Interviewer: The target is a ubiquitin Mut7-C domain-containing protein from Anaerolineae, possibly just one domain of it.

Target sequence: MVEVRVFGALWEHLEPRLELDLERCDVSVADLIARLGIDPAEVGIVTVDGRQSNFDKFVPASCRVCIFPLMSGG

Starting binder: QEHVSGNEAADVAEKLQEKGLREISSIAAYMFFYADDPNKIREIKEKYDVKKVLELAEKYASSESMRAFVRMLKRIYGV

Predicted starting complex, target first:
């Protein structure tokens, strides 16, 4: 199971805690973001088991994915 | 030596978010992820009340690893 945590005021309308069974090993971070209905242009940081990840990396079958929005400008 | 990682940042951010502090939650996480960039540290200190962010993070920390996270950021940000 992949545990997903969604943070920040921008996405307060989304479920902040999800558990997903990907069933596959070829689901990317970008694919996961799309499944959640999140606009990738609004994403600031994604972590997989506490380490920053890019969008091309495959999501392990068992991990915690945290998604943080871009910080507001000054 | 304390072991603090992005998992601790996410744990603290989640505690703050559970208290309805969604913006503070994101700021606390970013303070960690940018902690090795002096320019970003300065920008964050100028934009946000980092002392208040860390006070709230400390208040709601529920584990020693979360408290270690807060202590580390206090040292880095000078609060």
């Amino acid at each position: 199971m992949v545990e997903v945590r969604v943070f920040g005021a921008l996405w307060e309308h989304l479920e902040p805690r999800l558990e997903l069974d990907l069933e596959r090993c070829d689901v990317s971070v970008a694919d996961l973001i799309a499944r959640l209905g999140i606009d990738p242009a609004e994403v600031g940081i994604v972590t997989v088991d506490g380490r920053q990840s890019n969008f091309d990396k495959f999501v392990p079958a068992s991990c915690r994915v945290c998604i943080f929005p871009l910080m507001s400008g000054g | 030596q304390e072991h603090v990682s992005g998992n601790e940042a996410a744990d603290v951010a989640e505690k703050l978010q559970e208290k309805g502090l969604r913006e503070i939650s994101s700021i606390a996480a970013y303070m960690f992820f940018y902690a090795d960039d002096p320019n970003k540290i300065r920008e964050i200190k100028e934009k946000y009340d980092v002392k208040k962010v860390l006070e709230l993070a400390e208040k709601y920390a529920s584990s020693e690893s979360m408290r270690a996270f807060v202590r580390m950021l206090k040292r880095i940000y000078g609060v």

Designer: Every structure and effect on binding here is a computed prediction, not a measurement.

Interviewer: The starting binder is our template, the design to beat. What do the swaps Gly6Phe, Asn7Glu, Arg22Lys and Tyr30Lys do to it?

Designer: Gly6 grazes target Gly50, while Asn7, Arg22 and Tyr30 hydrogen-bond to the target backbone at Gly50, Gly8 and Pro69, respectively. The candidate is predicted to bind far worse. It has no reliable pose, so losing those bonds is only a possible cause.

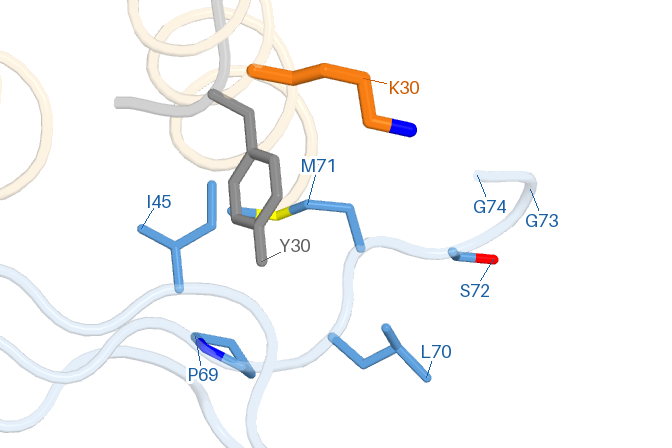
Tyr30Lys near target Ile45, Pro69 and Met71, with the old side chain gray, the new one orange and target residues blue. Here and below, any dashes link polar atoms that lie close in one sampled model; the text counts only contacts that most of the models share.

Interviewer: What about Phe33Trp with Lys47Leu?

Designer: Phe33 rests against target Ile45, Thr47, Gln52 and Phe68, and Lys47 bonds to the backbone of target Ser72. The pair is predicted to be tolerated, without gain, so the template stays. Trp33 keeps target Ile45 and Thr47, and Leu47 meets target Gly73. New hydrogen bonds elsewhere, to target Gly8 and Ala9, may offset the losses.

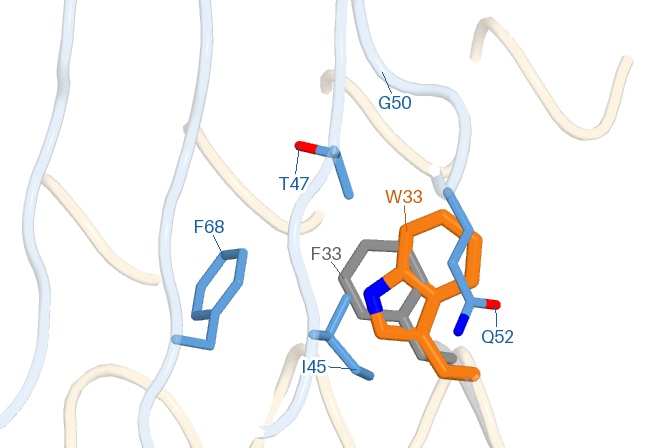
Phe33Trp beside target Ile45, Thr47, Gln52 and Phe68.

Interviewer: And Glu18Tyr, Arg22Lys, Ser25Gln and Lys47Ala?

Designer: Glu18 and Ser25 brush target Arg17 and Phe7, while Arg22 and Lys47 bond to the target backbone. This candidate scores far below the template and cannot be placed confidently. Arg22Lys recurs, which makes it a suspect, but it is not isolated.

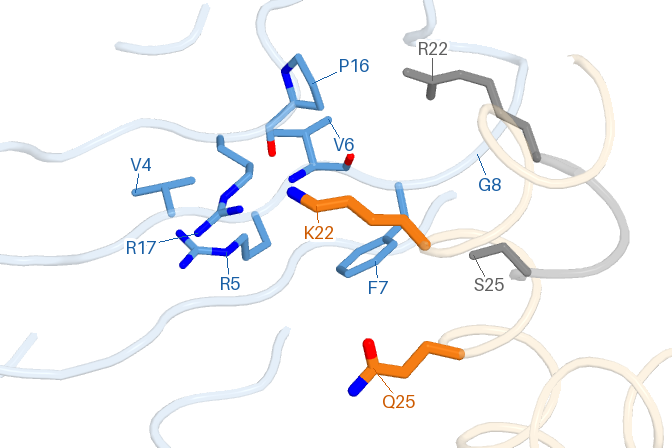
Arg22Lys and Ser25Gln, overlaid on the template's pose, near target Phe7 and Gly8.

Interviewer: How do Asp11Tyr, Glu14Leu, Gln17Asn and Ser25Tyr fare?

Designer: Asp11 forms a salt bridge with target Arg64, as Glu14 does with target Arg5 and Arg17. Gln17 bonds to the backbone of target Val6 and Gly8, and Ser25 skims target Phe7. The swaps are predicted to be very damaging. No dependable pose emerges, but removing acids that face arginines is plausibly costly.

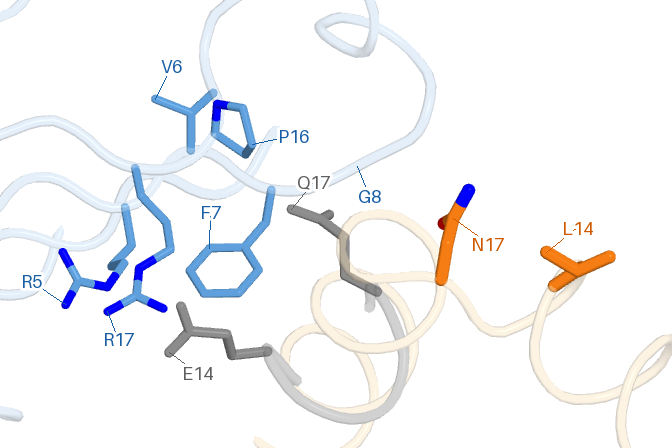
Gln17Asn and Glu14Leu, overlaid on the template's pose, near target Arg5, Phe7 and Arg17.

Interviewer: What happens with Gly6Gln, Glu14Tyr, Ser25Phe and Lys47Leu?

Designer: Gly6 and Ser25 hardly reach the target, whereas Glu14 has its salt bridges and Lys47 its backbone bond. Predicted binding weakens greatly, leaving the pose uncertain. Lost charge or crowding around target Phe7 could be responsible.

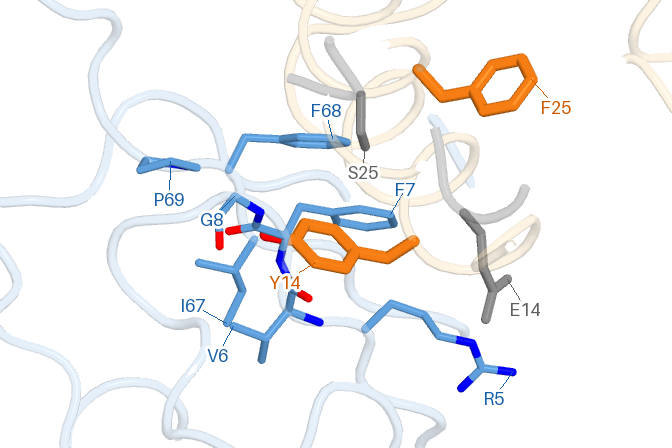
Glu14Tyr and Ser25Phe, overlaid on the template's pose, near target Arg5, Phe7 and Phe68.

Interviewer: Suppose Glu14Tyr comes with just Ala29Ile?

Designer: Besides its salt bridges, Glu14 touches target Phe7, and Ala29 lies against target Phe68. The modelled interface deteriorates. Both new residues keep those aromatic contacts, but Tyr14 cannot form salt bridges. That probably matters, even though binder Asp11 picks up target Arg5.

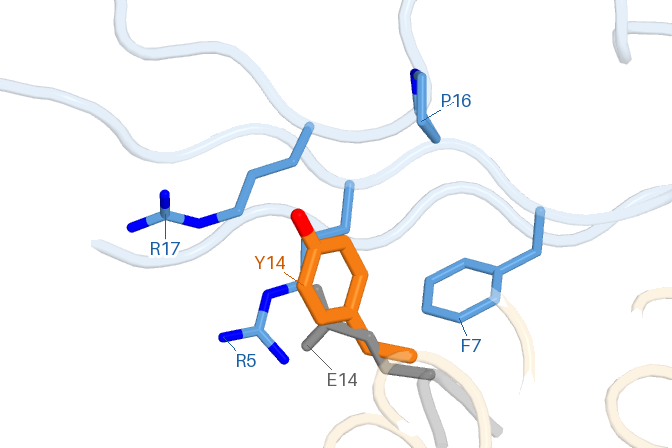
Glu14Tyr among target Arg5, Phe7 and Arg17.

Interviewer: What about Gln17Leu and Ser26Phe?

Designer: Gln17 bonds to the backbone on either side of target Phe7, while Ser26 makes only glancing contacts. The candidate is predicted to bind worse. Leu17 touches target Phe7 and Pro16, and Phe26 meets target Gly8, Phe68 and Pro69. The added packing apparently fails to replace glutamine's hydrogen bonds.

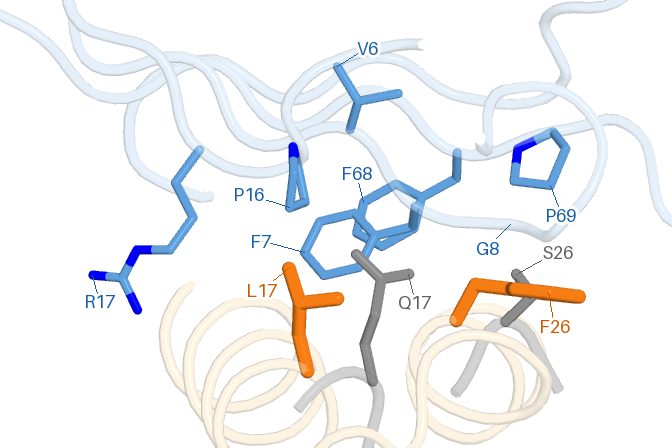
Gln17Leu and Ser26Phe near target Phe7, Gly8, Pro16 and Phe68.

Interviewer: And Glu14Phe, Arg22Lys, Tyr30Arg and Tyr48Phe?

Designer: Glu14 and Arg22 hold their polar contacts in the template, and both tyrosines lean on target Met71. This set scores far below the template. Without a trustworthy pose, contacts cannot tell us which swap is responsible.

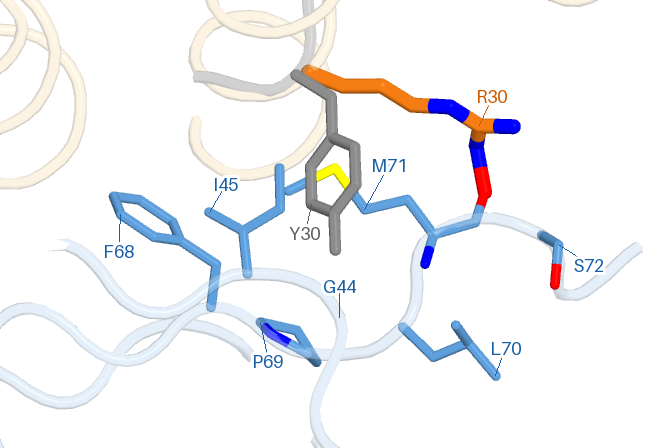
Tyr30Arg near target Ile45, Pro69 and Met71.

Interviewer: What do Glu18Asp and Tyr30His do?

Designer: Glu18 only grazes target Arg17. Tyr30 sits against target Ile45 and Met71 and bonds to the backbone of target Pro69. The modelled interface improves, and this candidate becomes the template. Asp18 forms a salt bridge with target Arg17, while His30 preserves the tyrosine's contacts. The shorter acid may place its charge better, though neither swap appears alone.

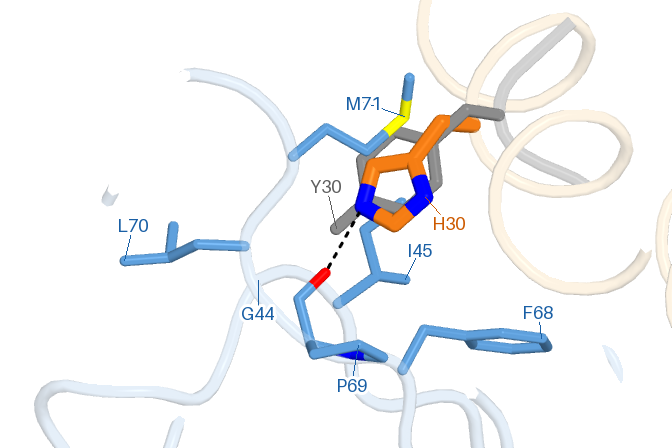
Tyr30His beside target Ile45, Pro69 and Met71.

Interviewer: How about Asn7Asp with Ser25Ala?

Designer: In this template, Asn7 just brushes target Asp49 and Gly50, and Ser25 skims target Phe7. The pair is predicted to strengthen binding, and both swaps carry forward. Asp7 bonds to the backbone of target Gly50 and forms a salt bridge with target Arg64, which binder Glu14 now reaches too. Ala25 remains peripheral, so the new charge is the likelier explanation.

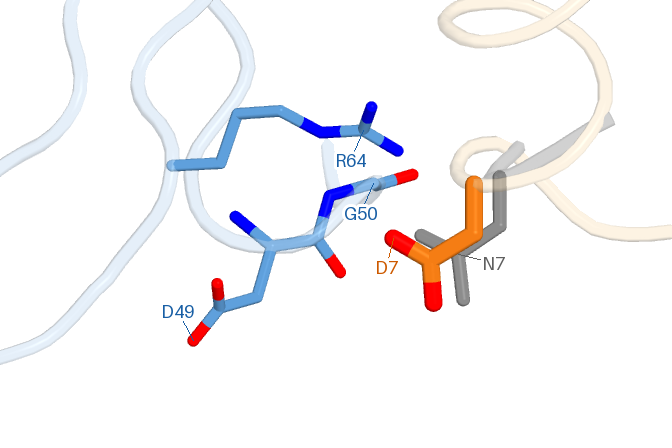
Asn7Asp with target Asp49, Gly50 and Arg64.

Interviewer: What follows from Asp7Glu, Ala13Leu, Arg22Lys and His30Lys?

Designer: Asp7 holds target Gly50 and Arg64, and Ala13 touches target Phe7 and Phe68. Arg22 and His30 supply backbone bonds. The candidate is predicted to bind far worse. Leu13 keeps its neighbours, but Glu7 lands beside the like charge of target Asp49. Both lysines lose the backbone bonds, although Lys22 pairs with target Glu12. Repulsion and missing hydrogen bonds may both contribute.

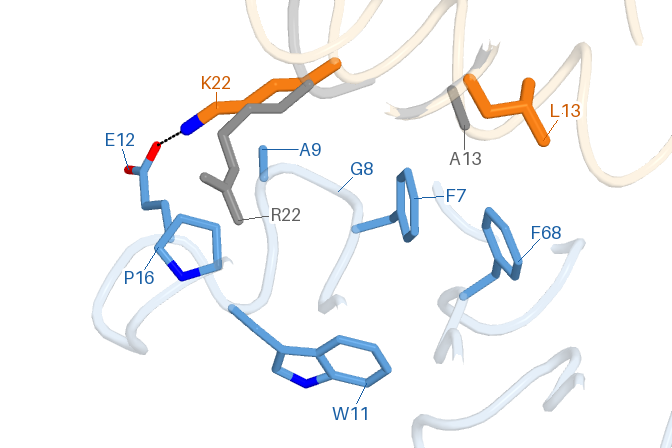
Arg22Lys and Ala13Leu near target Phe7, Gly8, Glu12 and Phe68.

Interviewer: And Gly6His, Gln17Phe, Arg22Ser and Phe33Val?

Designer: Gly6 lies near target Gly50, Gln17 and Arg22 both bond to target Gly8, and Phe33 covers target Ile45 and Thr47. The combination is predicted to be severely damaging. No convincing pose results, perhaps because both partners of target Gly8 are replaced together.

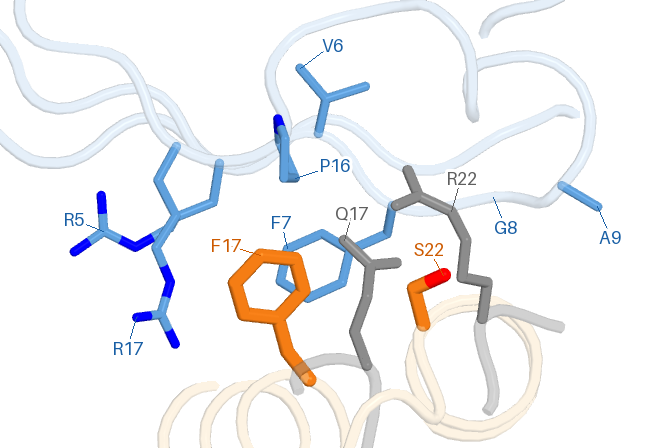
Gln17Phe and Arg22Ser around target Val6, Phe7 and Gly8.

Interviewer: What if Arg22Ser is paired with Asp7Gln?

Designer: Arg22 contacts target Gly8 and Glu12, and Asp7 links target Gly50 and Arg64. The modelled interface deteriorates sharply. Ser22 hydrogen-bonds to target Glu12 instead of Gly8, and Gln7 merely rests against target Asp49 and Gly50. As with lysine, engaging target Glu12 seems a poor substitute for the backbone bond, though binder Asp7 is lost in both cases.

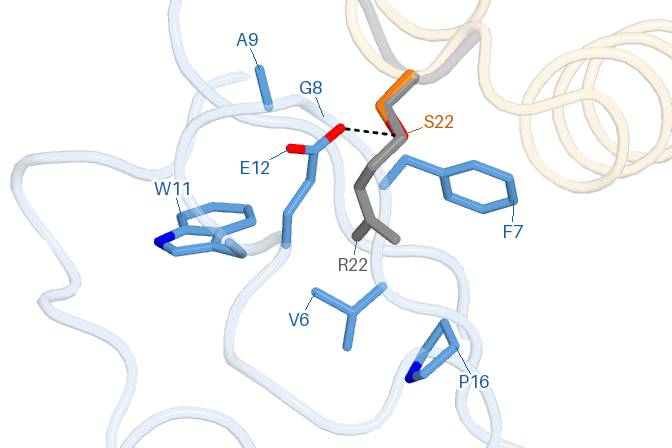
Arg22Ser beside target Gly8, Ala9 and Glu12.

Interviewer: How do Glu14Asp, Gln17Asn, Ser26Phe and Tyr34Asn compare?

Designer: Glu14 now bridges target Arg5, Arg17 and Arg64, and Gln17 has its backbone bonds. Ser26 grazes target Pro69, and Tyr34 touches target Ile45. The candidate scores far below the template. Asp14 misses target Arg64, Asn17 loses the backbone bonds, and Asn34 makes no lasting contact. Phe26 lies along target Pro69 to Met71, while binder Asp7 also loses target Arg64. Shorter reach at 14 and 17 may be part of the cause.

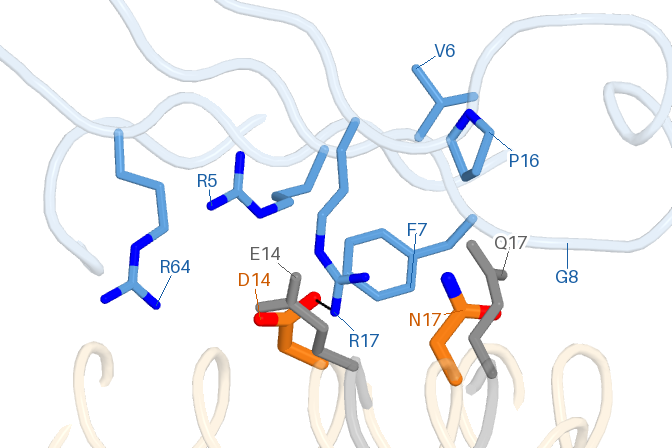
Glu14Asp and Gln17Asn near target Arg5, Phe7, Arg17 and Arg64.

Interviewer: What about Ala13Leu with His30Gly?

Designer: Ala13 meets target Phe7 and Phe68, and His30 engages target Ile45, Pro69 and Met71. These swaps are predicted to weaken binding. Leu13 retains both phenylalanines, but Gly30 scarcely reaches the target and loses the hydrogen bond, making the missing ring the likelier cause.

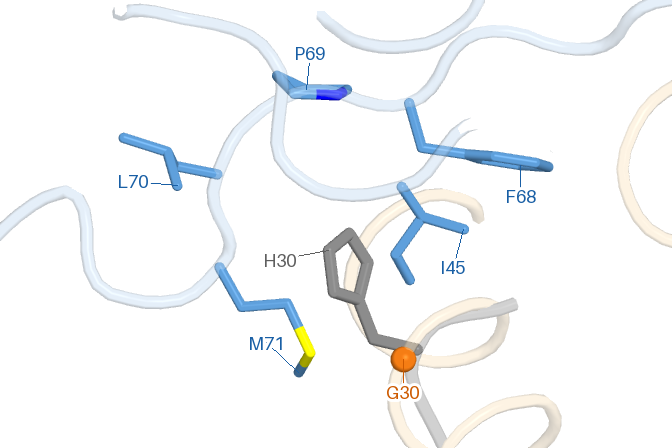
His30Gly near target Ile45, Pro69 and Met71.

Interviewer: And Val4Ile, Ala10Leu, Ala13Leu and Tyr34Asn?

Designer: Val4 has no stable contact, and Ala10 brushes target Phe7, Arg64 and Cys66. Ala13 touches the target's Phe7 and Phe68, and Tyr34 its Ile45. The set is predicted to be advantageous and joins the template. Leu10 packs against target Cys66 and Phe68, and Leu13 against both phenylalanines, while Ile4 and Asn34 make no steady contact. Fuller coverage of this hydrophobic patch probably helps, though no swap is isolated.

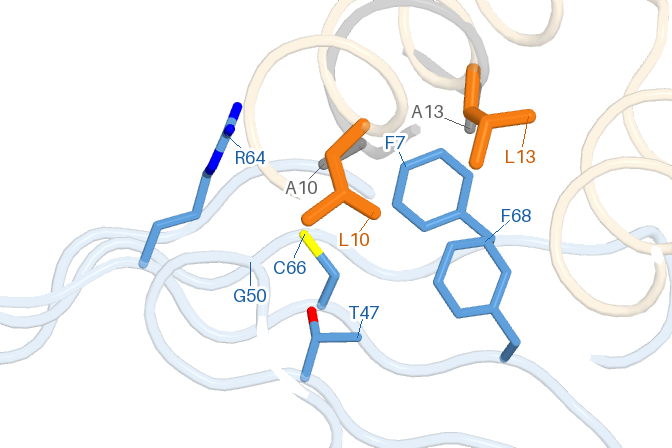
Ala10Leu and Ala13Leu near target Phe7, Cys66 and Phe68.

Interviewer: Which design is best overall?

Designer: That last candidate, which is predicted to bind far better than the start, with a confident interface. It carries Val4Ile, Asn7Asp, Ala10Leu, Ala13Leu, Glu18Asp, Ser25Ala, Tyr30His and Tyr34Asn.

Its sequence: QEHISGDEALDVLEKLQDKGLREIASIAAHMFFNADDPNKIREIKEKYDVKKVLELAEKYASSESMRAFVRMLKRIYGV

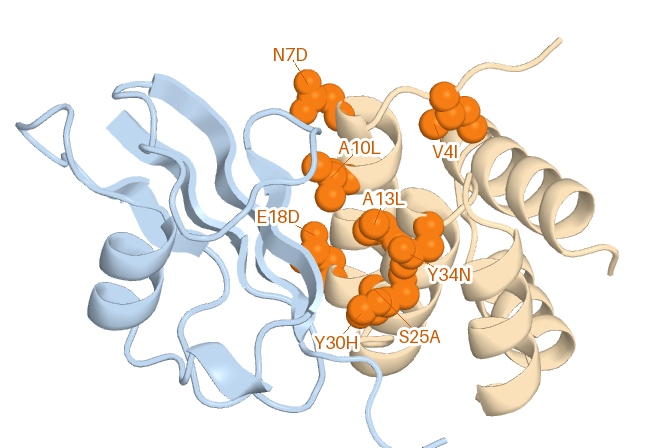
The whole final complex, with the target pale blue, the binder pale orange and side chains that differ from the start as orange spheres.

Interviewer: So what does this target want from a binder?

Designer: On the binder's first helix, the predictions favor acids around a hydrophobic centre. Asp7 and Asp11 face target Arg64, Glu14 faces target Arg5 and Arg17, and Asp18 also pairs with target Arg17. Leucines at 10 and 13 cover target Phe7, Cys66 and Phe68.

They also favor side chains that reach the target's backbone: Gln17 and Arg22 at target Gly8, and a hydrogen-bonding ring at 30, histidine or tyrosine, at target Pro69. An aromatic residue at 33 suits target Ile45 and Thr47.

Since swaps come in groups, the warnings are inferences. The predictions argue against replacing binder Gln17 or Arg22, removing the charge at 14, lengthening or neutralizing Asp7, and giving up the ring at 30.